Mutating a nanobody against a bacterial UspA domain-containing protein

The target was a bacterial UspA domain-containing protein: MERILVVMKPANTNFLAGIHALNLAKRISAKVFFLLIFPYPPRQSGPHTEGQDEATLKRGVEGLIDEARSDGITVDYYTAYGNYESELVGFVQEKKVTLLVVENEPGQGNHAQRSKELLDKLHHRINCRIEVVNEKPNAQERKD

The starting nanobody, numbered sequentially along the chain, was: EVQLVESGGGLVQAGGSLRLSCVASGITVSKNTLAWYRQPPGNERDWVATIYKRLTFYADSVKGRFTVSRDNAKNTLYLQMNSLEPEDTATYYCWDFDTDIWGQGTLVTVSS

The two are predicted to dock like this:
Amino acid sequence: MERILVVMKPANTNFLAGIHALNLAKRISAKVFFLLIFPYPPRQSGPHTEGQDEATLKRGVEGLIDEARSDGITVDYYTAYGNYESELVGFVQEKKVTLLVVENEPGQGNHAQRSKELLDKLHHRINCRIEVVNEKPNAQERKD
Amino acid sequence: EVQLVESGGGLVQAGGSLRLSCVASGITVSKNTLAWYRQPPGNERDWVATIYKRLTFYADSVKGRFTVSRDNAKNTLYLQMNSLEPEDTATYYCWDFDTDIWGQGTLVTVSS
């Protein structure tokens, strides 16, 4: 059985990685994990904070999970605070993830370069398949 | 055959509104995951909004100003754009995630 991990960060996420993983899981009867990784909370002196990004991301993922469970998909989400790569690698090992789905960062017009950088960092630290979602590059983001 | 056809683009002054349409054939808009993307002149294509079942998601730059919706009877996806800014100038594309088909795009120009 495939064990699909979707990794998300706050801000500018389009949830396509999550939707992709859920659609795939429905087709192949896979289990899905959502891992939301947050940096340590910044120390702010004012009443305004970026903490609402965490609440917004959790709310979006909870909505996806509700829809997925109504389709019979086995899915849960987890939160982690710390270094993105370390938390991701540890989770992959602990949950015996077979497919990692990551979201390309939005923003500046260099999506292929950012996907390559992410893949380069991860290829040496995990042994599962990796798929990057968010854009349609001319070349595949991932190889077998 | 899946086809997506965008319309509704044009020239509008800052602060104005436009509604884009994406008419679909070969898919059922109410069942598919659909998104709006935009490509500003000289830049890469950026995500704008996604509709998945009853859920909608928006890029931070458009949140509160843009609304995605469907008309199931017309098999059409809409993007309502309010409080338009010059940086919203782009070619807007409709995309069907499930079939990986794009429309041809519709140009939106926001003048100050």

All structures and binding effects here were predicted by computer, not measured in a lab.

The first variant, F57N in CDR2, was a far poorer predicted binder than the starting design, which remained the baseline. F57 had rested against target F15 and L64, and a small polar amide probably suited that greasy surface badly. The variant could not be placed reliably on the target.

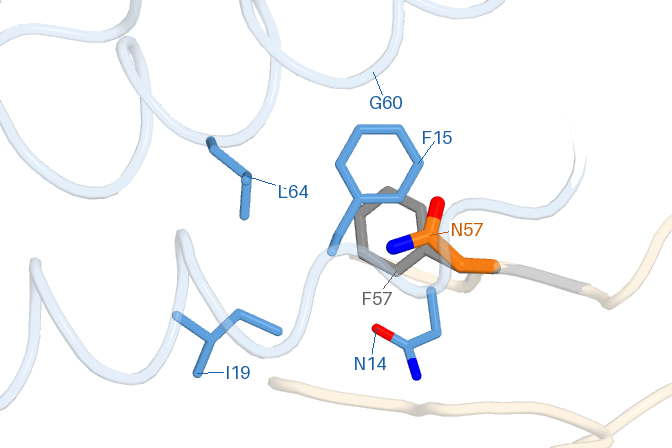
F57N near target F15, I19 and L64, with the old side chain in gray, the new one in orange and target residues in blue. These views use one predicted model apiece and draw its polar contacts as dashes; the discussion ignores those that don't recur across predictions.

Combining Y52M, R54K and L55R in CDR2 with W95Y in CDR3 made predicted affinity much lower. In the baseline, the three CDR2 residues together covered target I19, G63, L64 and E67, with R54 forming a salt bridge to E67, while W95 met target L16. No dependable complex emerged to show which change mattered.

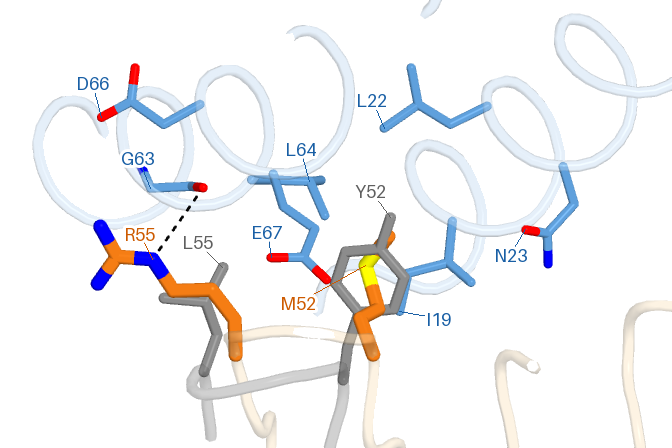
Y52M and L55R beside target I19, G63, L64 and E67.

D100W in CDR3 was predicted to impair binding severely. The aspartate had formed a salt bridge with target K136, which a bulky, neutral indole cannot do. Either lost charge or added bulk could have been responsible, as the new binding geometry was uncertain.

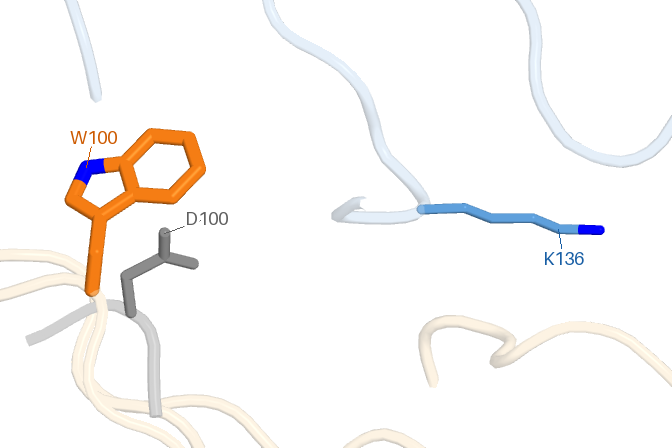
D100W next to target K136.

L55D in CDR2 with F97W in CDR3 gave a much poorer predicted binder. L55 had lain against target G63, L64 and E67, and F97 against target L16 and H20. Aspartate may have repelled E67, or tryptophan crowded the helix, but there was no trustworthy model to check either idea.

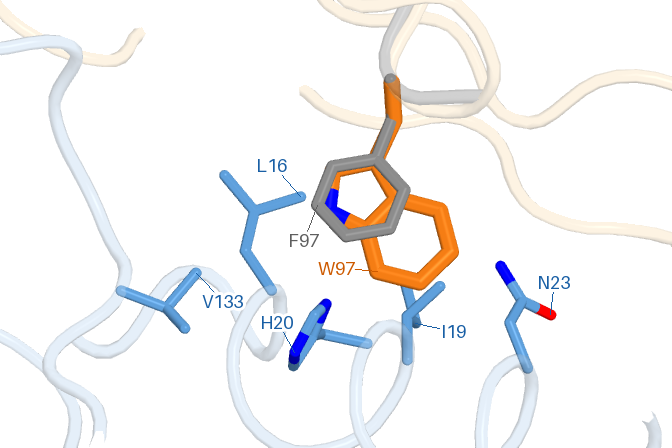
F97W overlaid on the baseline pose, near target L16, I19 and H20.

With T50S in CDR2, predicted affinity was far lower. T50 had only grazed target N14, L16 and I19, and serine keeps the hydroxyl while dropping one methyl. Those faint contacts did not explain the loss, and the variant had no reliable placement.

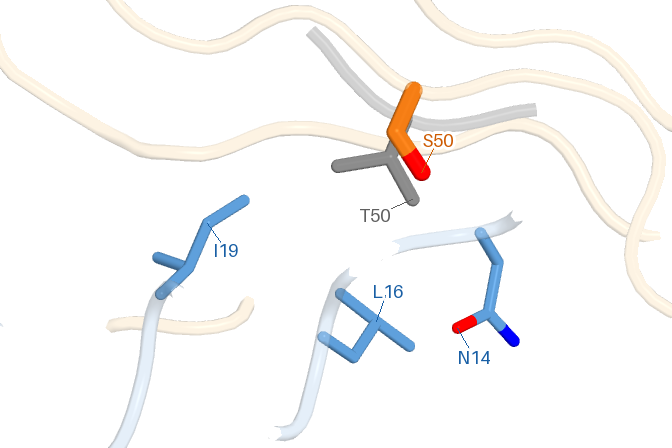
T50S beside target N14, L16 and I19.

F97V in CDR3 was predicted to improve binding and became the baseline. The smaller, still hydrophobic valine kept the contact with target L16 but gave up H20. The nanobody shifted, loosening its R54 and D100 salt bridges and bringing its D60 near the like-charged target D53. These contacts offered no clear reason for the gain.

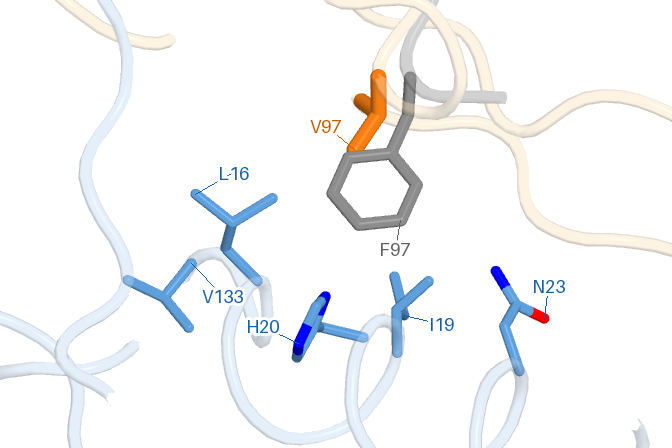
F97V near target L16, I19, H20 and N23.

Y52K, L55P and F57L in CDR2, plus D100G in CDR3, produced a far poorer predicted binder. The original CDR2 side chains had covered a patch including target F15, I19 and L64, whereas D100 now only brushed target K136. A charge on that patch or a proline in the loop could have been costly, though the new contacts could not be established.

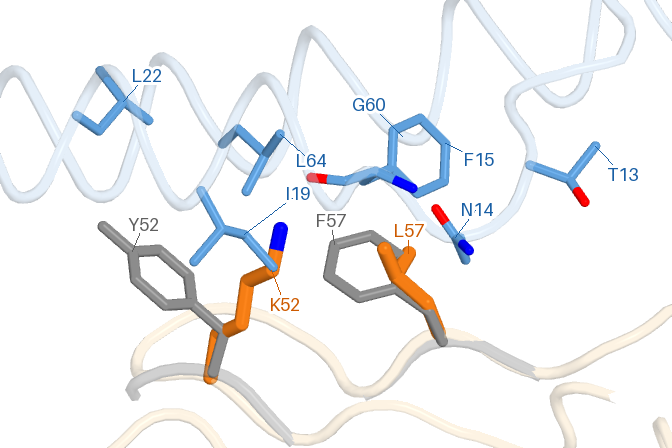
F57L and Y52K overlaid on the baseline pose, near target F15, I19 and L64.

The CDR3 pair V97P and D100A lowered predicted affinity sharply. Proline lost valine's contact with target L16, and alanine made no lasting contact. The nanobody shifted and gained a hydrogen bond from its T33 to target N23 and a salt bridge from its D46 to target K136, but these apparently did not compensate.

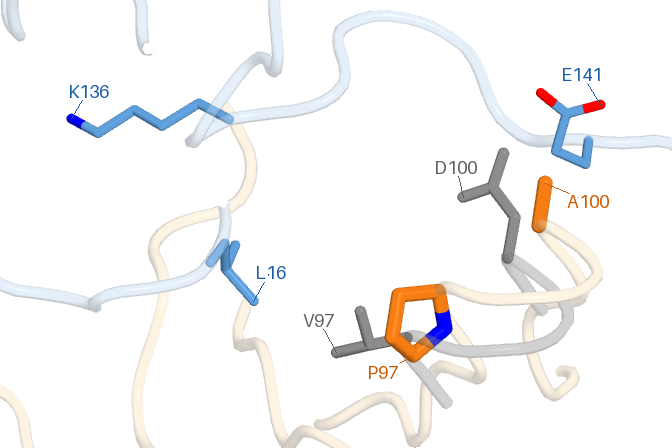
V97P and D100A with target L16, K136 and E141.

Four CDR2 mutations, K53N, R54Y, L55F and F57V, were together predicted to impair binding greatly. The salt bridge from K53 to target D71 vanished, and the nanobody sat differently, with F55 against target Q52, D53 and T56, and V57 against target Y40. The loop had left the surface around target L64 and E67, and its new contacts seemed a poor substitute.

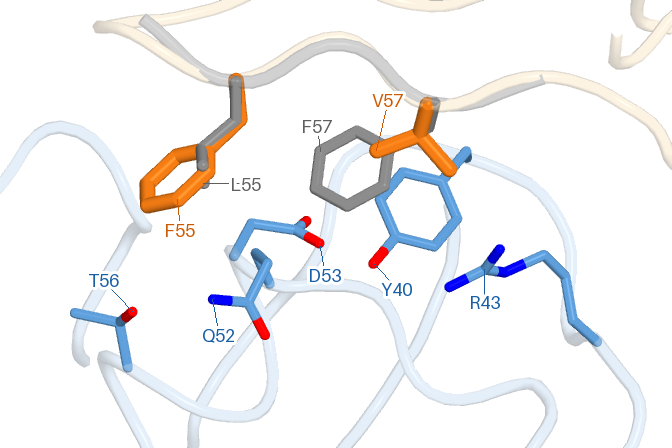
L55F and F57V near target Y40, Q52, D53 and T56, with the baseline overlaid on the variant's pose.

Predicted affinity was much lower for the variant carrying Y52L, L55F and F57D in CDR2 and D100L in CDR3. It yielded no convincing complex. One plausible liability was placing a carboxylate where F57 had met target F15, G60 and L64, since burying a charge without a partner is expensive.

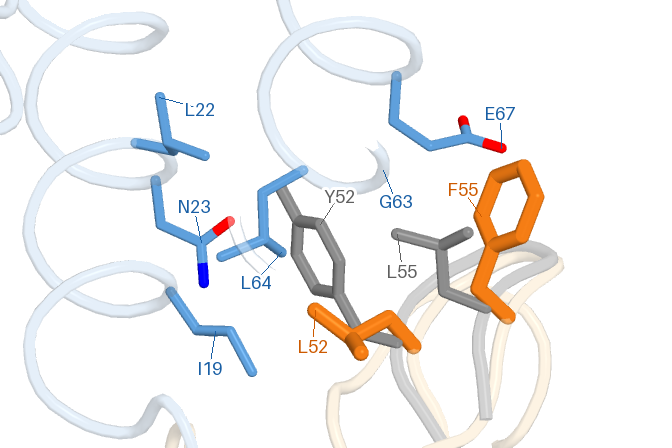
Y52L and L55F overlaid on the baseline pose, near target I19, L64 and E67.

L55F alone made a far poorer predicted binder, with an uncertain position on the target. Leucine had fitted against the target helix at G63, L64 and E67. Glycine leaves a shallow hollow on a helix, which may have accommodated a branched side chain more readily than a rigid ring.

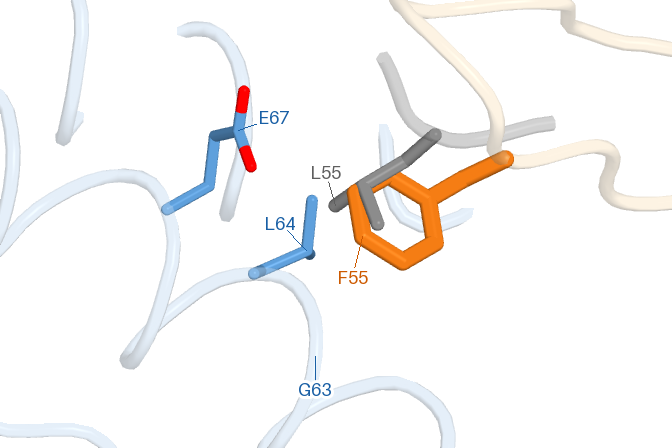
L55F beside target G63, L64 and E67.

L55R, at the same CDR2 position, was predicted to impair binding heavily. Arginine might in principle have paired with target E67, but no credible arrangement was found. Taken with the phenylalanine result, this suggested that both leucine's shape and its nonpolar character mattered.

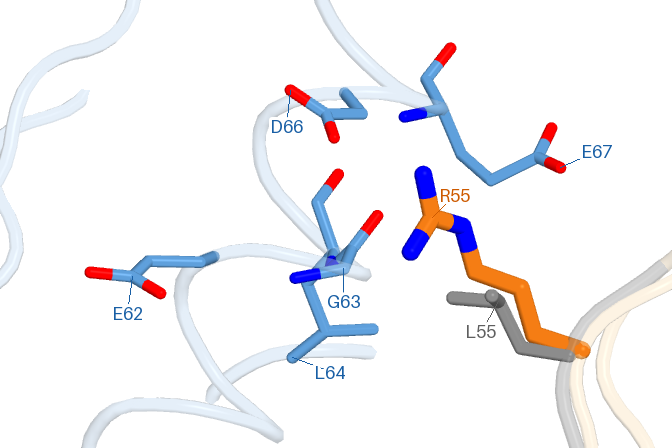
L55R overlaid on the baseline pose, near target G63, L64, D66 and E67.

Y52W in CDR2 with D100R in CDR3 gave higher predicted affinity, and both were carried forward. Tyrosine had touched target I19 and L64. Tryptophan kept those, reached L22, E67 and A68, and hydrogen-bonded to N23, while R100 had no stable partner. As the nanobody shifted, its framework E44 and D46 formed salt bridges with target K136, and its T33 bonded to target N23. The larger ring spanning two helices was a likely contributor, but neither mutation was tested alone.

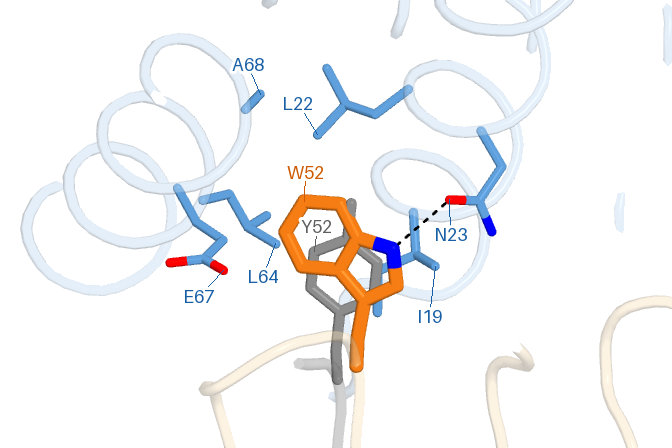
Y52W among target I19, L22, N23, L64, E67 and A68.

T33E in CDR1 with T50D, R54P and F57I in CDR2 was a much poorer predicted binder. The new interface could not be resolved, but two acids replaced threonines near the hydrophobic target I19, and proline removed the charge R54 had offered target E67. The ring lying on target F15, I19 and L64 was also gone. Any of these could have hurt.

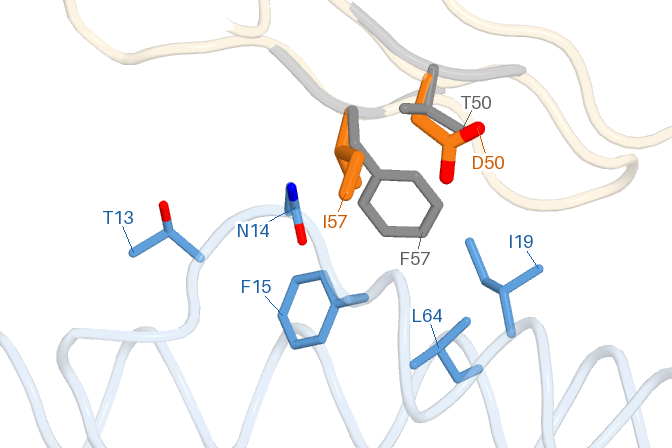
F57I and T50D overlaid on the baseline pose, near target N14, F15, I19 and L64.

T28N in CDR1, F57L in CDR2, and V97Y and R100N in CDR3 were jointly predicted to improve binding, making this variant the baseline. Y97 kept target L16 and added both contact and a hydrogen bond with H20. L57 held target F15 but let go of I19 and L64, N100 skimmed target P137 and N138, and N28, like the threonine before it, made no regular contact. Elsewhere, the nanobody's R45 and R54 gained hydrogen bonds to target K136 and S70, respectively, while its T33 lost the bond to N23. Tyrosine's combination of ring and hydroxyl may have helped, although its share could not be separated.

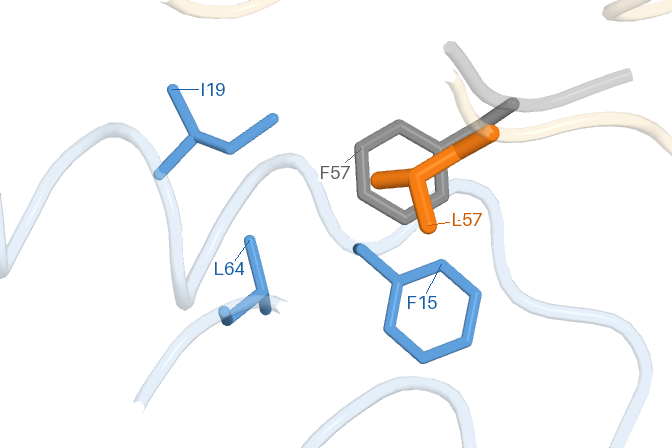
F57L beside target F15, I19 and L64.

With W52L in CDR2, predicted affinity was lower, so tryptophan stayed. Leucine still reached target I19 and L64 but lost L22, E67, A68 and the hydrogen bond to N23. This single mutation supported the idea that the indole's breadth and polar NH offered more than hydrophobicity alone.

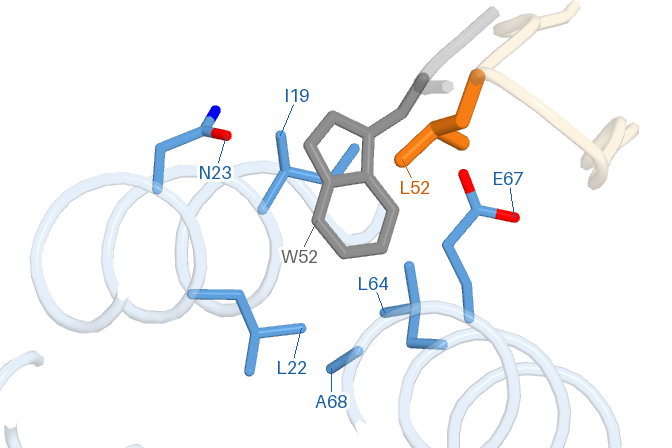
W52L among target I19, L22, N23, L64, E67 and A68.

T33Y in CDR1 with L57A in CDR2 was predicted to impair binding badly. T33 had only lightly touched target I19 and N23, whereas tyrosine lay against L16 and I19 and bonded to the N14 backbone. A57 still met target F15. However, the nanobody shifted, and its E44 salt bridge and R45 hydrogen bond to target K136 broke, so the local gains may have cost it the wider fit.

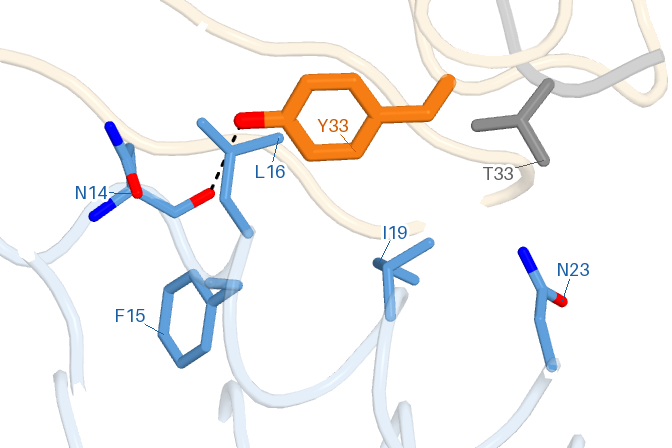
T33Y near target N14, L16, I19 and N23.

The best design overall carried T28N, Y52W, F57L, F97Y and D100N relative to the start, and was a far better predicted binder with a confidently modelled interface: EVQLVESGGGLVQAGGSLRLSCVASGINVSKNTLAWYRQPPGNERDWVATIWKRLTLYADSVKGRFTVSRDNAKNTLYLQMNSLEPEDTATYYCWDYDTNIWGQGTLVTVSS

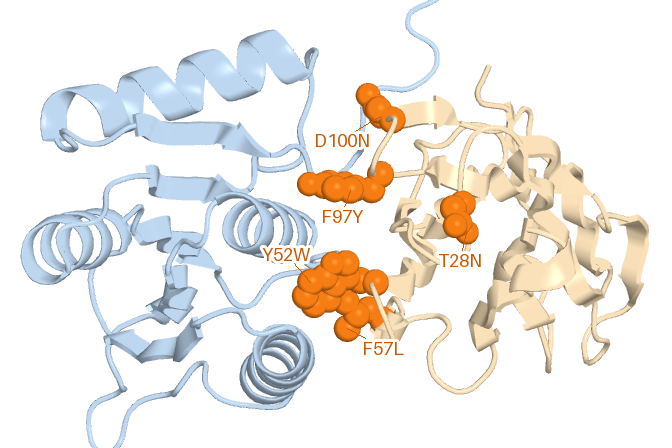
The whole final complex, with the target in pale blue, the nanobody in pale orange and side chains that differ from the start as orange spheres.

Against this target, the predictions favored a CDR2 that covered the hydrophobic helical surface: tryptophan at 52 spanning target I19, L22 and L64 and bonding to N23, leucine at 55 against target G63 and L64, and leucine or phenylalanine at 57 on target F15. At the edge, the nanobody's positive K53 and R54 paired with target D71 and E67. In CDR3, W95 and Y97 covered target L16, with the tyrosine also bonding to H20, though valine served at 97 too. The framework contributed as well, with acidic E44 and D46 beside target K136, aromatic Y37 and W102 on target P137, and W47 on target T13 and N14.

The predictions argued against phenylalanine or arginine at nanobody position 55, asparagine at 57, serine at 50, leucine at 52 and tryptophan at 100, although an acid at 100 was not essential. Every variant that changed three or more CDR2 residues at once was a far poorer predicted binder.